Biochemist: The target is the bacterial UPF0250 protein A3E87_08110: MPTEQPSALQFPCEFPIKVIGNNSETFEIEVLTIIKQYVRNLRENAIRTKPSKNSKYLAITITINAQSQQQLDTIYQALNQCPLVQIAL

The starting nanobody, numbered sequentially, is: QVQLQESGGGLVQAGGSLRLSCAASEHTSSFHSVGWFRQAPGKEREFVAAIILAVGLPYYADSVKGRFTISRDNAKRTQYLQMSSLKPEDTAVYYCAAVDDDDDDPDDDELVYWGQGTQVTVSS

Predicted complex (target, then binder):
Amino acid sequence: MPTEQPSALQFPCEFPIKVIGNNSETFEIEVLTIIKQYVRNLRENAIRTKPSKNSKYLAITITINAQSQQQLDTIYQALNQCPLVQIAL
Amino acid sequence: QVQLQESGGGLVQAGGSLRLSCAASEHTSSFHSVGWFRQAPGKEREFVAAIILAVGLPYYADSVKGRFTISRDNAKRTQYLQMSSLKPEDTAVYYCAAVDDDDDDPDDDELVYWGQGTQVTVSS
């Protein structure tokens, strides 16, 4: 039986951020722009994308080397305030 | 098909507390994350709190930090939002959400699941 993860992470850690929005030509660029404001060294293979079956929506997963809880909180606040983002969780 | 159902909303006086629950109706593969959003009349839906299930990390909007706590019971497929020190500006319909972790099923095109919403009203 898996145990519940502790509420406090040990930083730095690898952290997957998942962002969903309308599959538009600017959505991926805008998400990456936001991430790069708070993350310096994004790896070459950090980003995965998956369109919905009908291609209306795009899921972007960005794996970052998170440095602090504060960094994560700031990133998620910025993503969830972005008009092109439907949900970032 | 996954359905999310919120409960626990209601009327409460300012300074009071409520606990919202959101349960998933069926067993699926894993979710990546679960969370809560809210929408007041005439306003855009806003982020409240979320938890990334693989790491158990909660995070919060600035407006609720220190007052709200998100938690998850994986065995019950239920997330909770404990709201304390409630203010009239917390009045909204609260929605739970779940983001799918991986979709290996070619017929499944759902990326996000939303609940129907539960009303929270905070009187002054």

Structural biologist: Every structure and every effect of an edit discussed here is inferred from predictions, not measured.

Biochemist: What does D102S/L111D do in CDR3?

Structural biologist: The design ranks about the same, so we keep the starting sequence. Ser102 gains a backbone hydrogen bond to target Lys50, while Asp111 gives up leucine's packing against target Ile20, Ser52 and Tyr57. Gain and loss may cancel.

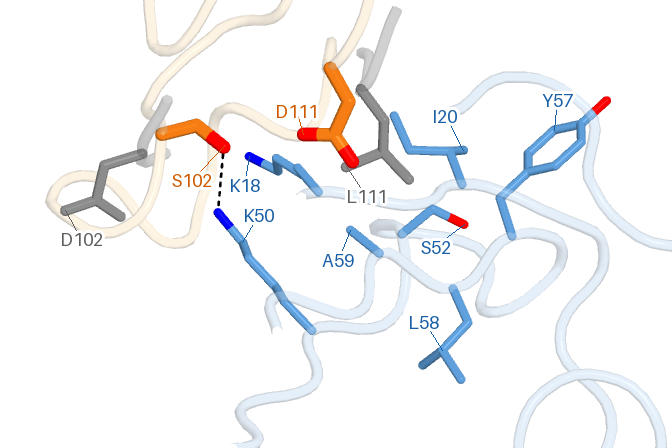
D102S/L111D near target Ile20, Lys50, Ser52 and Tyr57, with old side chains gray, new ones orange and target residues blue. Dashes in these pictures mark polar contacts in a single prediction; the description keeps to bonds found in a majority of the models.

Biochemist: And V112L, also in CDR3?

Structural biologist: Predicted binding is essentially unchanged, and valine stays. Both side chains cover target Ile87, but the longer leucine trades target Ile20 for Gln86, apparently an even exchange.

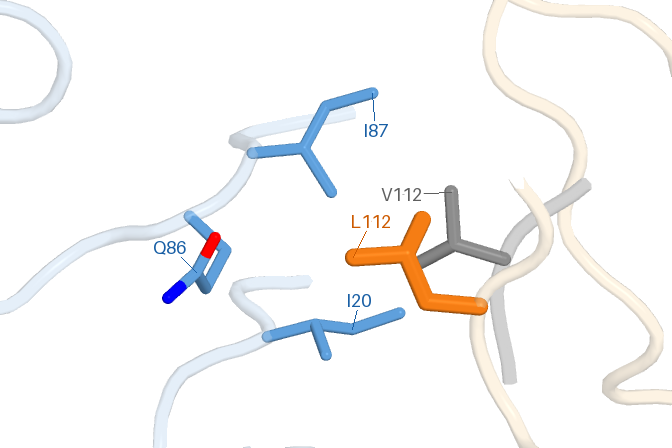
V112L with target Ile20, Gln86 and Ile87.

Biochemist: What about I52V/V55I in CDR2?

Structural biologist: This is predicted to improve binding and becomes the running best. Val52 still meets target Phe15, while Ile55 keeps target Leu9 and Phe15 and also reaches Pro16. Fuller coverage of this hydrophobic patch may help, though this design cannot separate the edits.

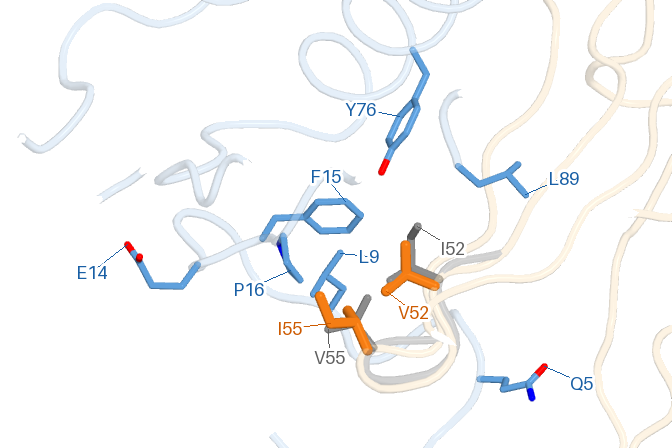
I52V/V55I with target Leu9, Phe15 and Pro16.

Biochemist: How does S33G in CDR1 fare?

Structural biologist: It ranks about level, so serine stays. Ser33 packs against the target's C-terminal Leu89 and hydrogen-bonds to its backbone. Glycine hardly reaches it, but the binder's His32 takes over both roles, which may compensate.

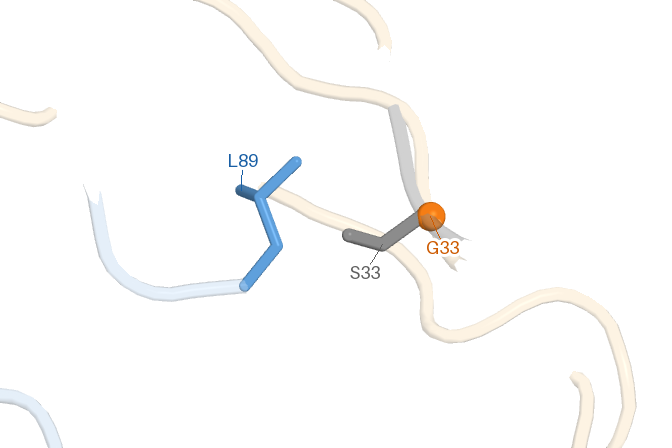
S33G with target Leu89.

Biochemist: What happens with D100T in CDR3?

Structural biologist: Predicted binding is stronger, and the edit joins the running best. Either residue makes a backbone hydrogen bond to target Lys18, so the contacts don't explain the gain. Threonine's branched side chain might favor an extended backbone here.

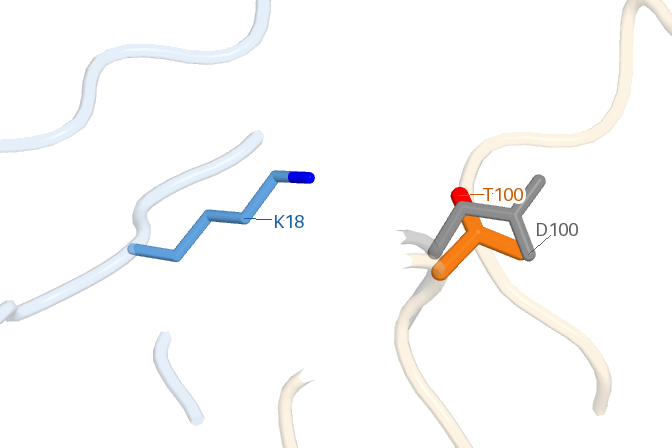
D100T with target Lys18.

Biochemist: And D101L next door?

Structural biologist: It is expected to reduce affinity, and we drop it. Both residues only graze target Lys18, and the binder's Tyr59 loses contact with target Leu89. Leucine may sacrifice a useful negative charge while finding nothing to bury itself against.

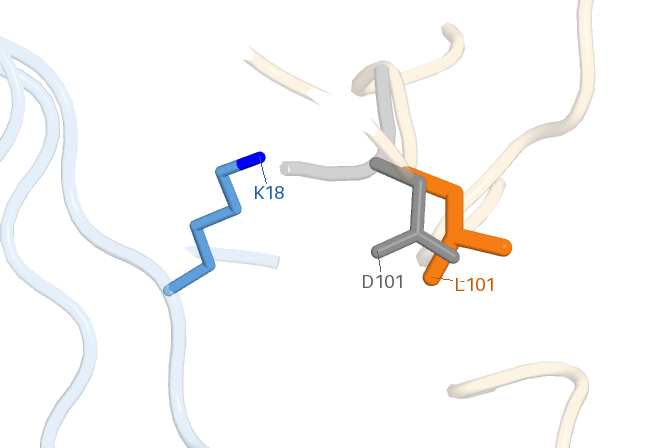
D101L with target Lys18.

Biochemist: What if it comes paired, as D101L/E110G?

Structural biologist: The pair ranks alongside the running best, and neither edit is kept. Position 110 has no steady target contact either way, but CDR3 rearranges: Pro106 and Asp108 engage target Lys53, Ser52 and Tyr57, while Asp109 releases Lys53. Glycine's flexibility may offset the leucine's cost.

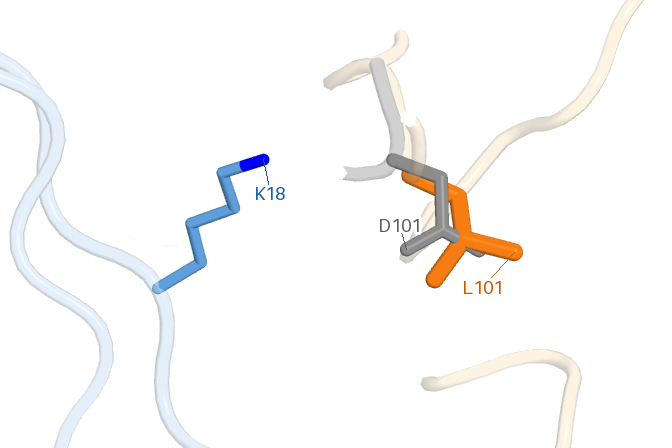
D101L, from D101L/E110G, with target Lys18.

Biochemist: How about V52I/Y59L/V99I, across CDR2 and CDR3?

Structural biologist: Together they are expected to enhance affinity, so all are carried forward. Ile52 still touches target Phe15, and Ile99 keeps valine's partners, target Lys18, Ile20, Ile87 and Leu89. Leu59 retains target Tyr76 but exchanges Leu89 for Leu72 on the helix, and the binder's Phe47 also reaches Tyr76. No single edit can take the credit from this comparison.

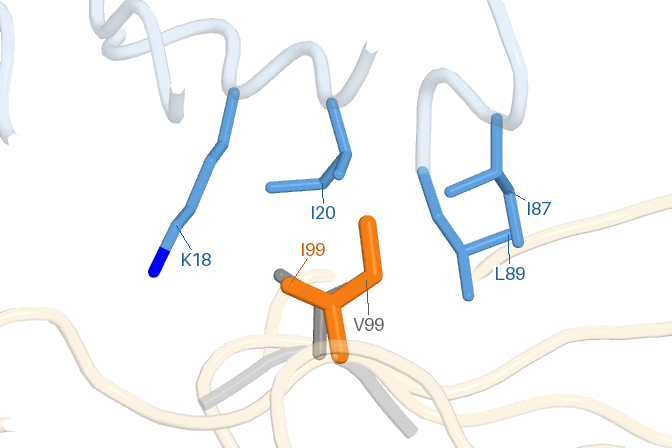
V99I, from V52I/Y59L/V99I, with target Lys18, Ile20, Ile87 and Leu89.

Biochemist: What comes of V34Y/D107R, in CDR1 and CDR3?

Structural biologist: Predicted binding holds steady, and both are set aside. Position 34 only brushes target Leu89 with either residue. Arg107 loses aspartate's salt bridge to target Lys53, suggesting that this bridge to a loop contributes little.

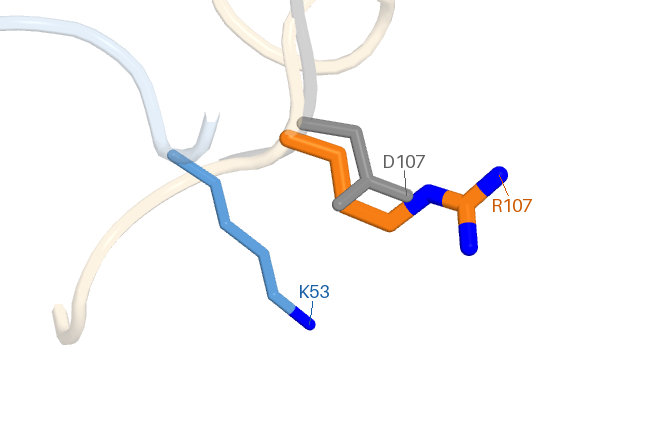
D107R, from V34Y/D107R, with target Lys53.

Biochemist: And L59Y on its own?

Structural biologist: It ranks far worse, so leucine stays. Tyrosine hydrogen-bonds to the backbone of target Leu89 but abandons Leu72, while the binder's Phe47, Asp62 and Lys65 lose contacts along that helix. The rigid ring probably keeps the framework from settling, at a cost the hydrogen bond cannot repay.

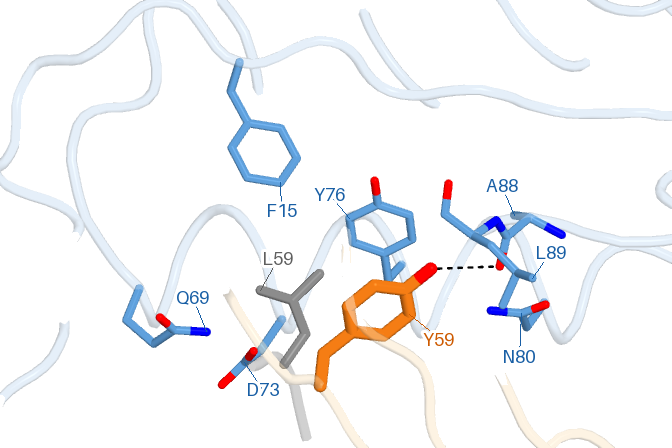
L59Y with target Asp73, Tyr76 and Leu89.

Biochemist: What does P58S/L59R/D107W do?

Structural biologist: The ranking hardly moves, and the running best stands, although the pose shifts. Ser58 loses proline's backbone hydrogen bond to target Gln69, and Trp107 loses the bridge to target Lys53. Arg59 leaves target Leu72 but lies against Tyr76 and hydrogen-bonds to the Ala88 backbone. In this combination, a flexible charged residue seems acceptable at 59.

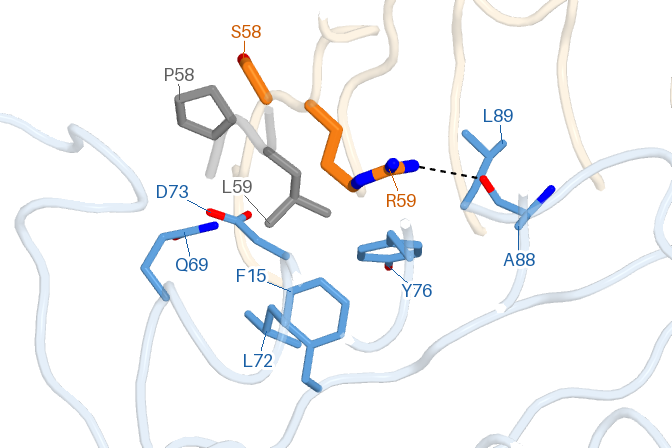
P58S/L59R, from P58S/L59R/D107W, with target Gln69, Leu72, Tyr76 and Ala88.

Biochemist: And A50I/P58L in CDR2?

Structural biologist: Predicted binding is much weaker, and we discard both. Ile50 contacts target Leu89 as alanine does, but Leu58 loses the bond to target Gln69, and the binder's Phe37, Tyr60 and Asp62 lose helix contacts. Extra bulk may push the helix away, though either edit could be responsible.

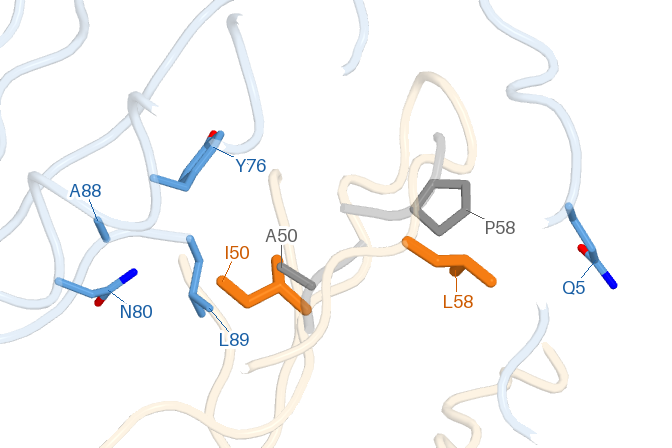
A50I/P58L with target Tyr76, Asn80 and Leu89.

Biochemist: What about I52V alone?

Structural biologist: That ranks better and gives a new running best. Valine adds target Pro16 to its contact with Phe15, and the binder's Leu59 now reaches Phe15 too. The smaller side chain seems to let CDR2 sit closer, even as some polar CDR3 contacts disappear.

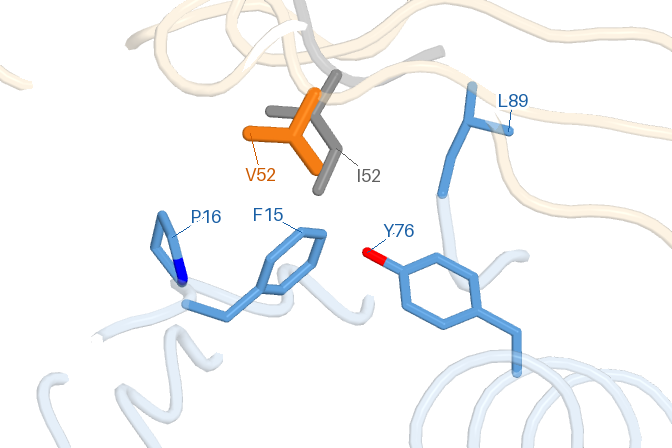
I52V with target Phe15 and Pro16.

Biochemist: How does S33E fare in CDR1?

Structural biologist: It is predicted to impair binding severely, so serine remains. Glutamate still touches target Leu89 but loses the backbone hydrogen bond, and the pose shifts, loosening contacts with target Pro16, Lys18 and Gln69. Since glycine is tolerated, added size or negative charge near the target's C-terminus is the likelier problem.

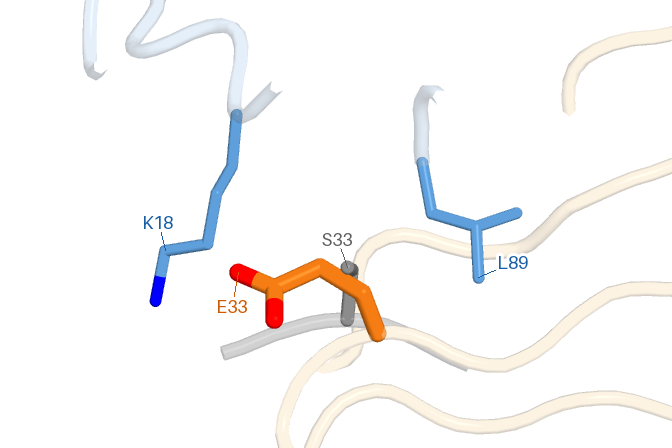
S33E with target Lys18 and Leu89.

Biochemist: And G35Y, in the same loop?

Structural biologist: This ranks far worse and is rejected. Gly35 sits just at the edge of contact with target Leu89. With tyrosine, no reliable binding arrangement emerges, so I can only infer that the ring fills space the target needs.

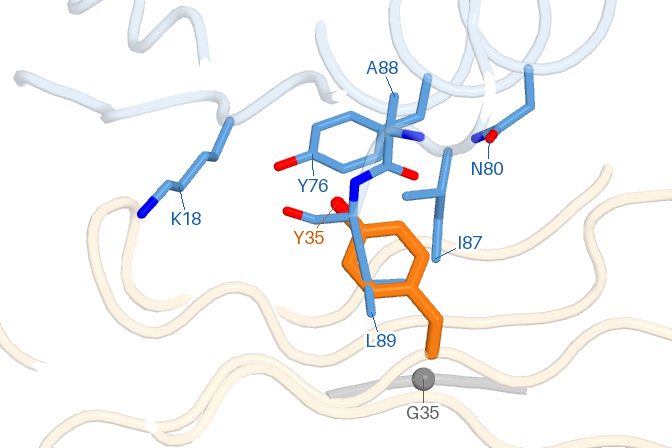
G35Y overlaid on the earlier pose, with target Ile87, Ala88 and Leu89.

Biochemist: What happens with V52I/P58R/I99V?

Structural biologist: Expected affinity falls sharply, and none is kept. Ile52 trades target Pro16 for Tyr76, while Arg58 and Val99 preserve their predecessors' contacts. The binder's Ile55, Leu57 and Leu59 each lose a packing partner, and new polar CDR3 contacts apparently cannot compensate. Valine is already favored at 52, but the other edits' shares are unclear.

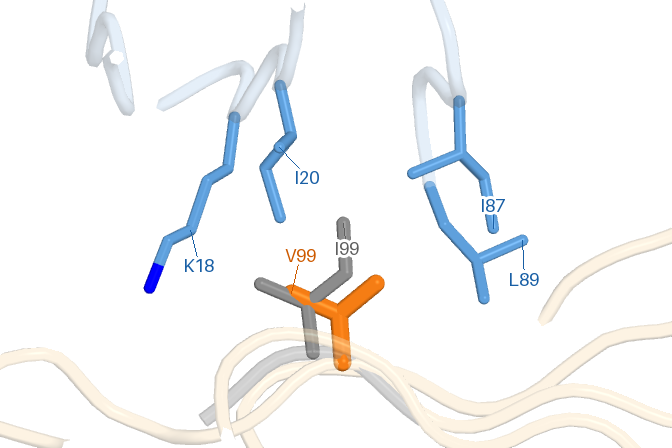
I99V, from V52I/P58R/I99V, with target Lys18, Ile20, Ile87 and Leu89.

Biochemist: What about D103W in CDR3?

Structural biologist: Predicted binding is far weaker, so aspartate stays. Asp103 merely skims target Lys50. Tryptophan packs against target Ile20 and makes a backbone hydrogen bond to Lys18, but in a different pose. It may compete for the surface that the binder's Ile99 and Thr100 use.

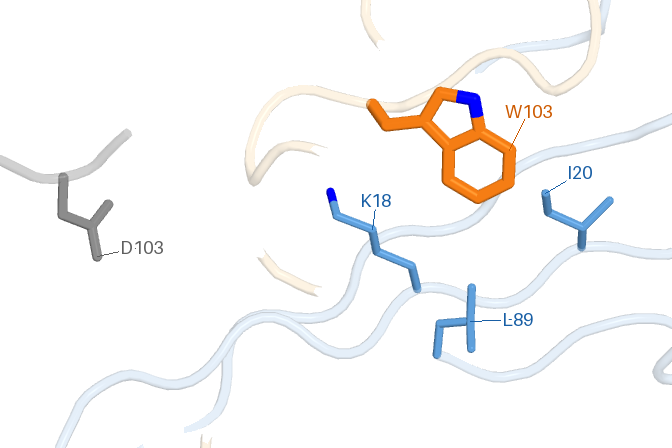
D103W with target Lys18, Ile20 and Leu89, the old binder overlaid on the new pose.

Biochemist: And L59Y/I99V/T100R?

Structural biologist: The design ranks much worse and is dropped. Val99 keeps the same partners, and Arg100 keeps the backbone bond to target Lys18, though it brings like charges close. Tyr59 again loses target Leu72, and the binder's Leu57 leaves target Phe15. Tyrosine's earlier showing makes it a suspect, without clearing the others.

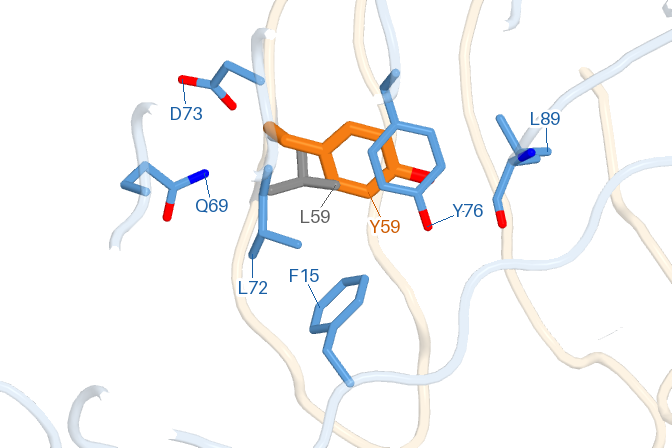
L59Y, from L59Y/I99V/T100R, with target Phe15, Leu72 and Tyr76.

Biochemist: Which design is best overall?

Structural biologist: The one carrying I52V/V55I/Y59L/V99I/D100T, which ranks far better than the start and has a confidently predicted interface: QVQLQESGGGLVQAGGSLRLSCAASEHTSSFHSVGWFRQAPGKEREFVAAIVLAIGLPLYADSVKGRFTISRDNAKRTQYLQMSSLKPEDTAVYYCAAITDDDDDPDDDELVYWGQGTQVTVSS

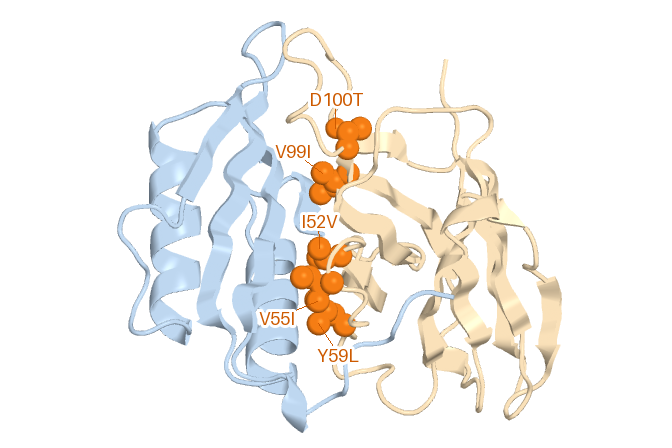
The final complex, with the target pale blue, the binder pale orange and side chains that differ from the start as orange spheres.

Biochemist: So what does this target want from a binder?

Structural biologist: The predictions favor closely fitted hydrophobic side chains. On the binder, Val52, Ile55 and Leu57 gather around target Phe15, while Leu59 and the framework's Phe37 and Phe47 meet the helix bearing target Leu72, Tyr76 and Asn80. Binder Ile99, Leu111, Val112 and Trp114 cover the strands at target Ile20 and Ile87. Threonine is preferred to aspartate at binder position 100, beside target Lys18.

Small residues at binder positions 33 and 35, and probably 50, leave room for target Leu89. The predictions disfavor glutamate at 33, aromatic rings at 35, 59 and 103, and leucine alone at 101, whereas the salt bridge from position 107 appears dispensable.